A binder for the cobalamin biosynthesis protein CbiX faced a chemically mixed site, where acidic and basic side chains lay among histidines and patches of leucine. Covering such a surface strips water from charged groups, a cost that has to be repaid by suitable partners.

Target sequence: MKAVIYICHGSRLKAAKEEAVAFITSCMNRVEANIQEICFLELANPSIEEGFRTCVKRGATEIVAIPVFLLAAGHVKKDIPFELRKLNEEYPDIKIVYGNPFGVSEVLVKAVYNGSGIKDYKEEVTLLLVARGSSDPETLQDIKWISSLFQKEENIKEVEVCYLAAAEPKFDERLKEIVEQKERNIVVLPYLLFTGLLMKHVEKEVRQYESEEIKISPYLGKNVAFREMLIQKTEEILKGDQYVSTYSAS

Starting sequence of the 67-residue minibinder: MEFEFRDDNGYLIRVEIEKLPDGRYRVRVFRYRPRFGEFEQYDSYESKKKKLFFFIDDDYELRVDLN

Structure prediction before any mutation:
């Protein structure tokens, strides 16, 4: 019997946890599996271990672990595989299949673009793509690839990438420059899945300048395309004809 | 200069501040990773600017004021 565990980062912020749970629950209602659990890497219950054990108690013989993360960085490549390897050692008869994060997807970029309202602006915009940031060069390359996909869309003069952490240029500094140089027609697009500390920071930084030239696009979890993609990814793995993450713990 | 503290989530944070020969400061921010038994560097910044800002694993905001 196959079970699914959906793995989120976790947060002590109640609104962030509730949003993640609501998002995943809407997917669970449409995924054909009798055993489905939401679990968290950190800061919220149930843990990955607790969610996994619940599936085993309910009779699972195969557990599909789906990371609800935008891109592969340390958590997807190291933290989650570490936990799954420990569980594999404890439950060697349980088959574990580890899925991919959302990754780079032209379908998702198009949907985000459509939800941004950019094509309805009277003038071309500069899209300021705000990513979390990472020390992992593959993650940074993925953001640049996403940027190039946005650049293909109508009414975008230029796409600029900036980061909230761990990489340059920093969002705060670029935003300050934009305001000081009186740049026009800026859309800030936070490439973040859910609300939380990072999203609140983006909102606060933009609002402090009170500029009519700078608008914030909705963050990603509000776009139905991410829910639909999670459903599709999960069902493909359950059918056994999908591709499986090869990230290892080390 | 170096100091450690626990953030609002209970994570152990280490901050290292080093004055560079050219007058800039290098600030390095680490979080202890119990899963791996070691500190992991989350960010590093070199600047003459007095106010620096870091996010640590999306859950903690660190501001460093060099004044």

All structures and binding outcomes described here came from computational prediction, and none was measured. Each trial mutated the best design so far, called the template, and was judged against it. Mutations always refer to the binder.

## Trial 1: D43P, D57P and D58P

Three aspartates became prolines. On strand 4, D43 had hydrogen-bonded to the backbone of target A166 and paired with K170. In a loop, D57 had hydrogen-bonded to target H9 and H75, while D58 had met target R132 and L198. Due to these mutations, the predicted interaction was undermined. No reliable pose emerged. Lost carboxylates or a constrained backbone could have been responsible, and no single mutation could be blamed.

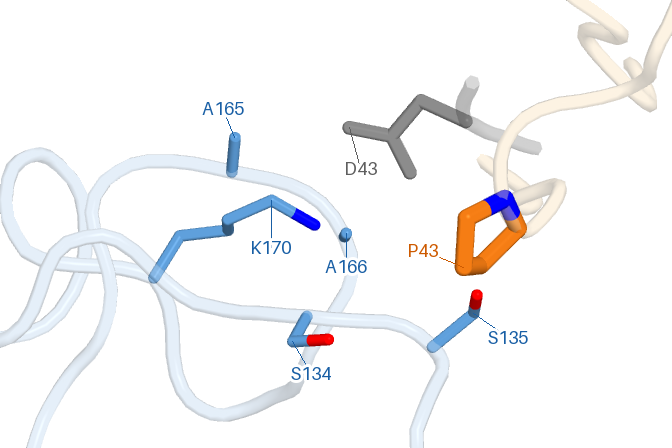
D43P laid onto the earlier pose near target A165, A166 and K170, with the old side chain gray, the new one orange and target residues blue. Only one of the repeated predictions is pictured each time, with dashes for its possible hydrogen bonds; the text follows the consensus of the predictions, so the two can differ.

## Trial 2: Y11F

Y11F removed the hydroxyl from a strand 2 tyrosine that had hydrogen-bonded to target E42 and rested against L43. With Y11F in place, the binder roughly matched the template in prediction. The ring lay against both target residues, suggesting that the hydrogen bond was dispensable. The mutation was not kept.

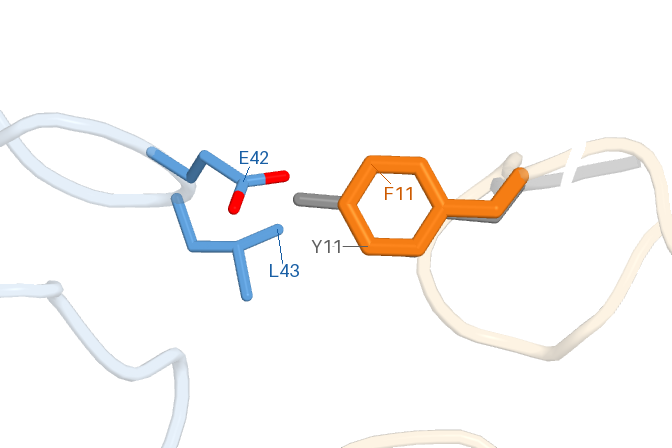
Y11F beside target E42 and L43.

## Trial 3: D57S

Serine replaced loop residue D57, which had bonded to target H9 and H75 while lying near the similarly charged E42. Taken on its own, D57S appeared binding-neutral in the model and was set aside. Serine held no steady contact, so relief from repulsion may have offset the lost hydrogen bonds.

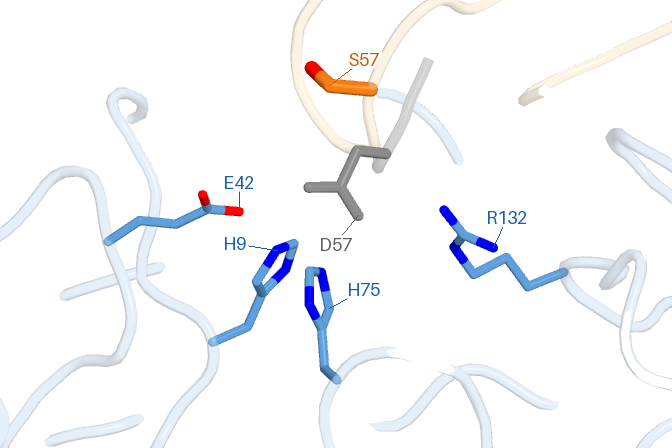
D57S among target H9, E42, H75 and R132.

## Trial 4: Y60M

Methionine replaced Y60 on strand 6, which had only grazed target L197. The mutation left the predicted interaction undisturbed, and the template stood. Methionine grazed the same leucine, as would suit a peripheral position.

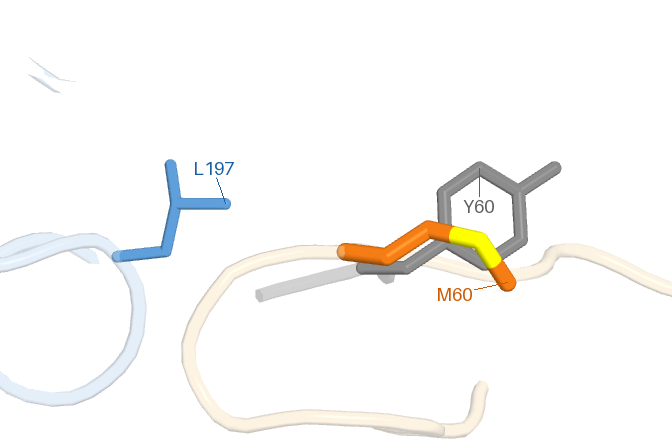
Y60M near target L197.

## Trial 5: F36D

Aspartate replaced F36, a loop residue whose ring had lain against target K78, D79 and F82. With F36D in place, the binder was predicted to underperform the template. Its placement became uncertain. A small carboxylate probably could not replace the ring's broad contact with this helix, and target D79 may have repelled it.

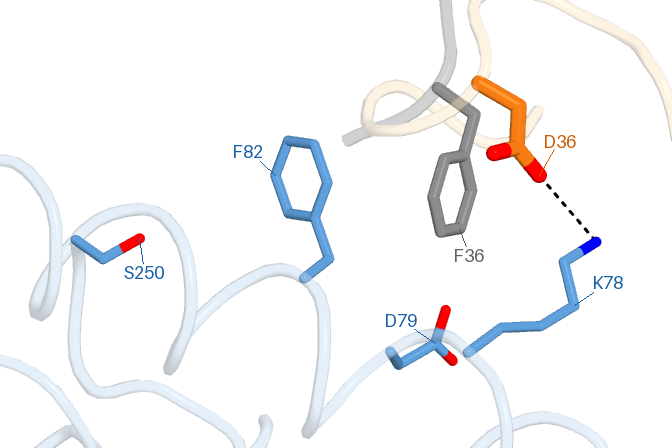
F36D with target K78, D79 and F82.

## Trial 6: Y45R

Arginine replaced Y45 on strand 4, which had leaned on target E168. Taken on its own, Y45R appeared to favor binding in the model, and the variant became the template. R45 lay against target K170 despite their like charges, and binder Y11 gained packing with target E42. The acidic residues around K170 may have welcomed a cation, but the direct contacts did not explain the gain.

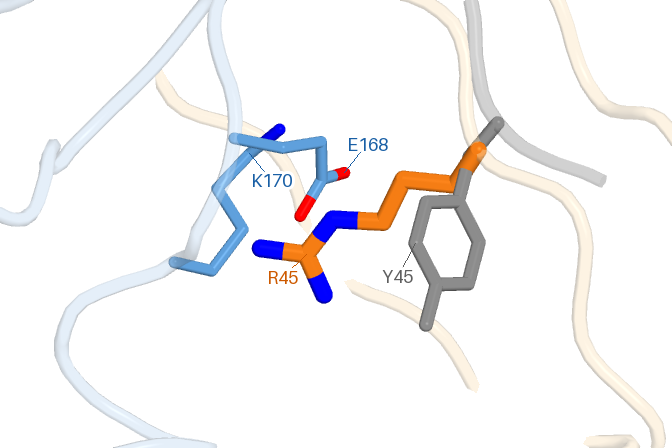
Y45R beside target E168 and K170.

## Trial 7: N9Y

Tyrosine replaced loop residue N9, which had hydrogen-bonded to target R12 and touched L43. Due to N9Y, the computed interaction was weakened. Tyrosine still met both residues but lacked the hydrogen bond, and a new salt bridge from binder D7 to target R12 did not compensate. The compact amide probably fitted better than a bulky ring.

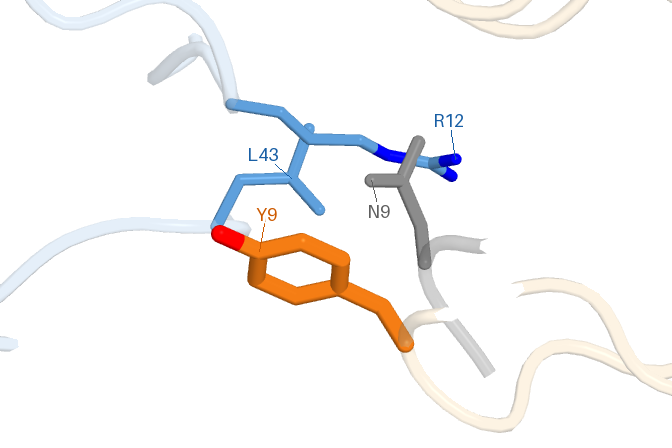
N9Y beside target R12 and L43.

## Trial 8: D43V

Valine replaced D43, the strand 4 partner of the target's A166 backbone and K170 side chain. With D43V in place, the binder fell far below the template in prediction. Valine still touched A166 but could make neither polar interaction, and binder D57 lost its bond to target H75. The carboxylate probably anchored this strand to the target loop.

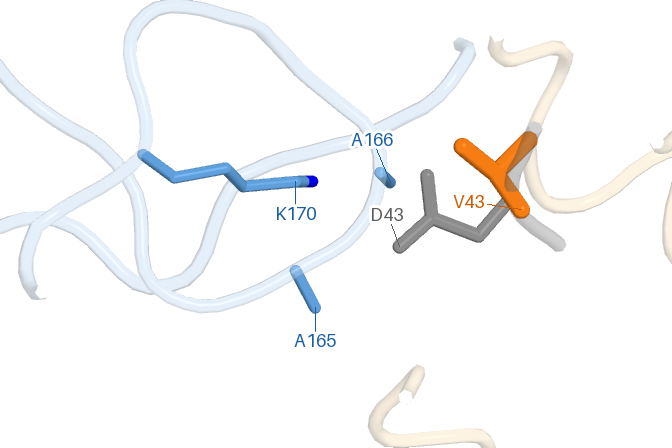
D43V with target A165, A166 and K170.

## Trial 9: D57N

Asparagine replaced D57, the loop carboxylate bonded to target H9 and H75 near E42. Taken on its own, D57N was predicted to favor binding, and it joined Y45R in the template. N57 only brushed target H9, H75, R132 and L198, while binder D58 gained hydrogen bonds to the backbone of target L197 and L198. Since serine had brought no gain, the advantage probably lay in shedding the charge while retaining a polar group of aspartate's size.

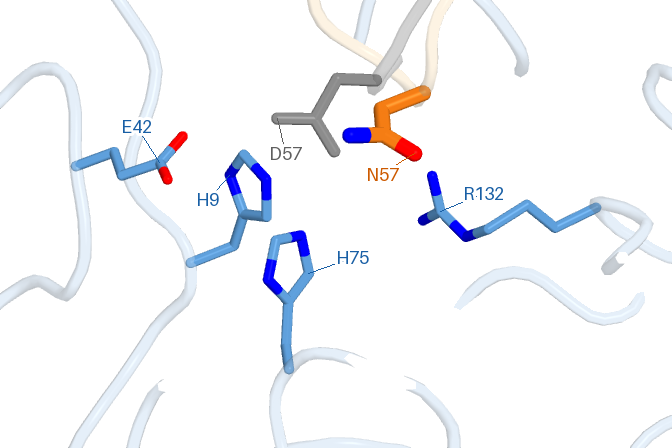
D57N among target H9, E42, H75 and R132.

## Trial 10: K51D

K51D reversed the charge of a strand 5 residue that had no lasting target contact. Due to this mutation, the modelled interaction was severely undermined. Aspartate also stayed clear of the target, although contacts shifted elsewhere, with binder E40 reaching target K78. These shifts did not explain the loss, which may have reflected overall charge or the binder's own fold.

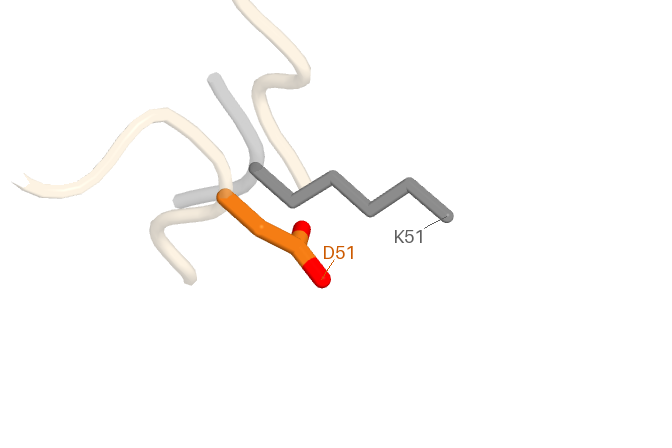
K51D, with no target residue close enough to draw.

## Trial 11: L52F

Phenylalanine replaced L52, another strand 5 residue without a regular target partner. With L52F in place, the binder was computed to match the template, which was retained. The ring found no partner either. Binder R45 regained its packing against target K170, to no evident benefit.

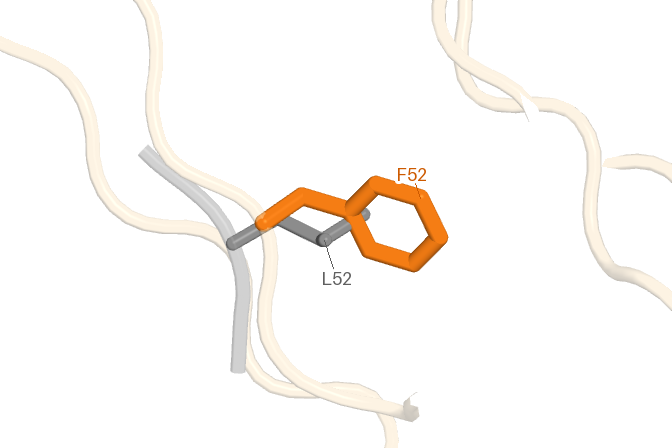
L52F, with no target residue in drawing range.

## Trial 12: Y42E

Glutamate replaced Y42 on strand 4, which had skimmed target A166. Taken on its own, Y42E appeared neutral for predicted binding and was not adopted. The glutamate made only glancing contact with target R132 and A166. Binder E40 gained a salt bridge to target K78, while binder D58 lost its bonds to the target backbone, and these changes may have cancelled.

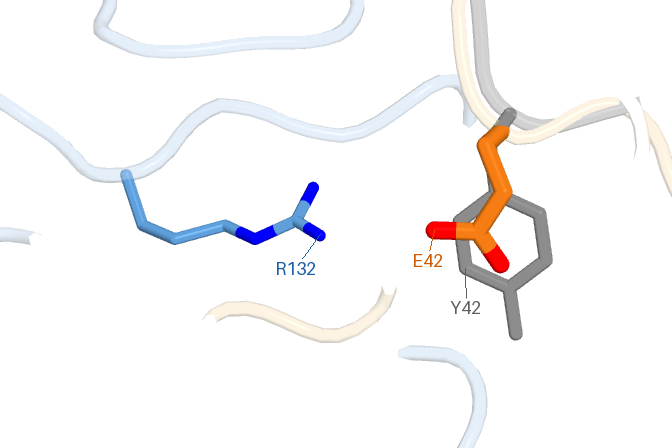
Y42E near target R132.

## Trial 13: R24Y, F36L and N57D

R24Y altered a strand 3 residue with no steady contact, F36L replaced the ring on target K78, D79 and F82, and N57D restored the charge beside target H9 and H75. Due to this combination, the predicted interaction was greatly weakened. Y24 found no partner, and L36 retained only target K78. D57 bonded to the histidines and paired with target R132, but again lay near target E42. Reduced packing and renewed repulsion would agree with earlier trials, though their shares could not be separated.

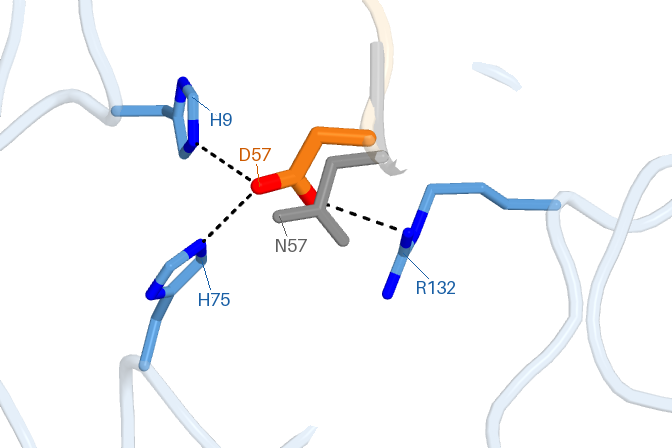
N57D with target H9, H75 and R132.

## Trial 14: S44A

Alanine replaced S44, a strand 4 residue that had not consistently touched the target. With S44A in place, the modelled binder performed about as well as the template, which stayed unchanged. Alanine made no contact either, suggesting that the hydroxyl contributed little.

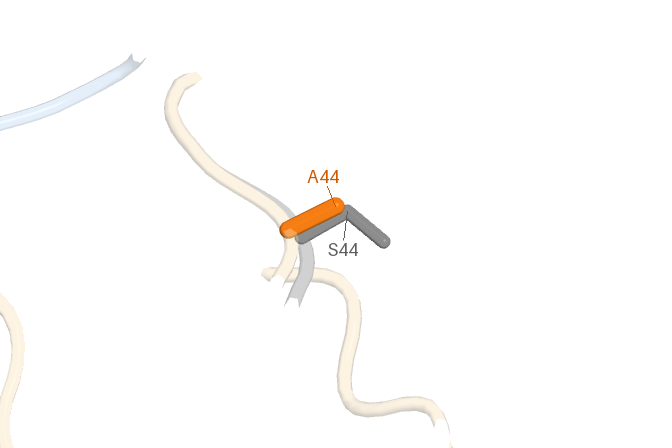
S44A, with no target residue near enough to show.

## Trial 15: D58L

Leucine replaced loop residue D58, which had nestled against target G196 and L198 and hydrogen-bonded to the backbone of L197 and L198. Taken on its own, D58L appeared to disfavor binding strongly in the model. Leucine touched target H9 and L198, but its side chain could accept no hydrogen bonds. Backbone amides at the start of a helix often welcome a carboxylate, and nonpolar contact was probably a poor substitute.

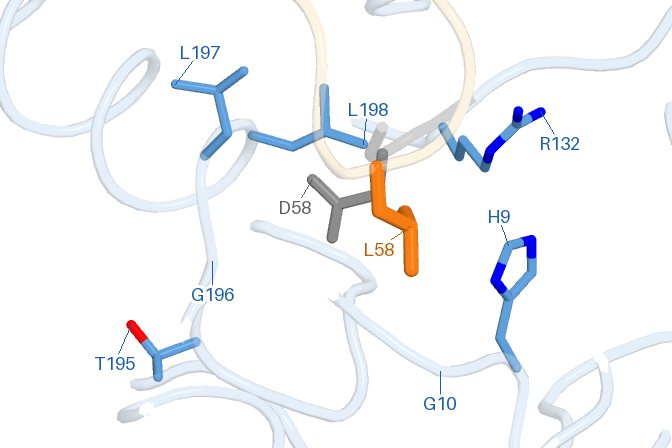
D58L among target H9, R132, G196, L197 and L198.

## Trial 16: D7L, Y42E and S44A

D7L on strand 1 accompanied Y42E and S44A on strand 4. Of the old residues, only Y42 had touched the target, lightly, at A166. Due to these mutations, the predicted interaction was reinforced, and all three entered the template. L7 had no steady partner, binder E42 brushed target R132 and A166, and the A44 backbone hydrogen-bonded to target K170. Elsewhere, binder E40 paired with target K78, while binder N9 and Y11 lost their hydrogen bonds. Strand 4 may have seated better. However, Y42E and S44A had each been neutral and D7L was never tried alone, so the source of the gain remained unresolved.

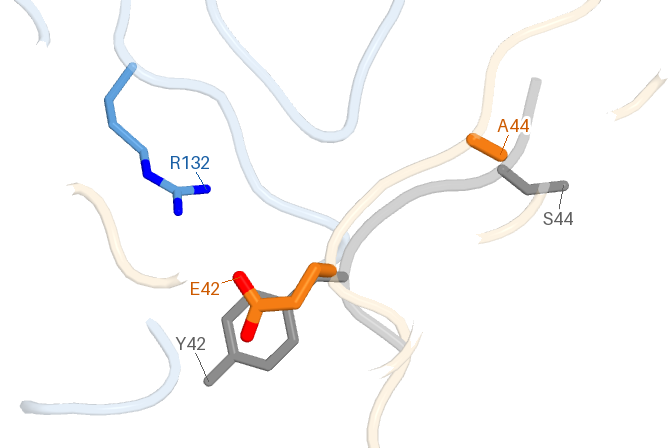
Y42E and S44A with target R132.

## Trial 17: F53K

Lysine replaced F53 on strand 5, which had rested on target D172 and H201. With F53K in place, the binder was predicted to match the template, and the mutation was not kept. Lysine formed salt bridges with target D172 and E205, but binder R45 lost target D172, A44 lost target K170, and F55 lost target L164. The new ion pairs seemed merely to repay those losses.

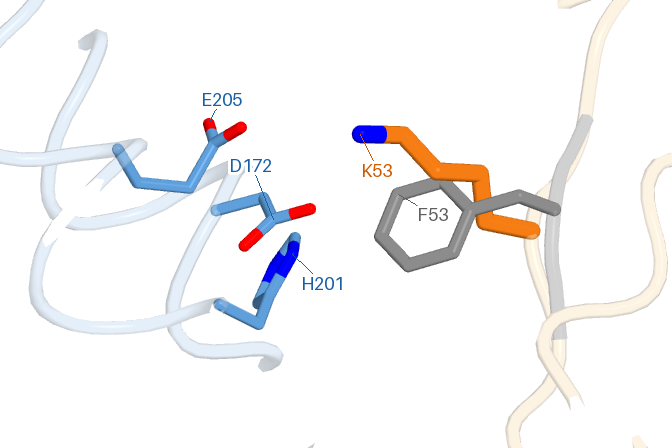
F53K with target D172, H201 and E205.

## What the target asked of a binder

The best design came from trial 16 and carried D7L, Y42E, S44A, Y45R and D57N. It was predicted to bind far better than the starting design, with a confidently modelled interface.

Final sequence: MEFEFRLDNGYLIRVEIEKLPDGRYRVRVFRYRPRFGEFEQEDARESKKKKLFFFINDDYELRVDLN

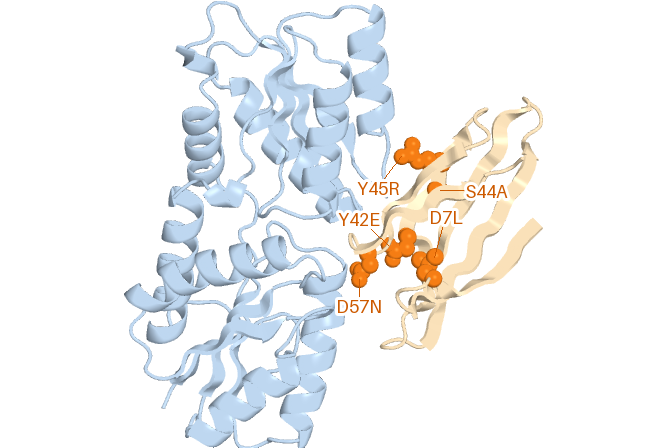
The final complex, with the target pale blue, the binder pale orange and side chains that differ from the start as orange spheres.

The predictions favored aspartate at binder position 43, facing the target's A166 backbone and K170, and at 58, which finally paired with target R132 beside L198. At 57, near target H9 and E42, they preferred a neutral amide. Arginine was favored at 45, where it ultimately reached target D172, and phenylalanine at 36, against target K78, D79 and F82. Binder R33 and R35 met target acids, D59 paired with target R12, and F55 covered target L164, L197, L198 and H201, although none of these was tested by mutation.

Binder positions 11, 42, 44, 52, 53 and 60 tolerated the replacements tried. The predictions argued against nonpolar side chains at 43 or 58, aspartate at 36 or 51, and tyrosine at 9. Overall, they favored a binder that laid aromatic rings on the target's helices and placed carboxylates against backbone amides or cations, while keeping position 57 polar but uncharged.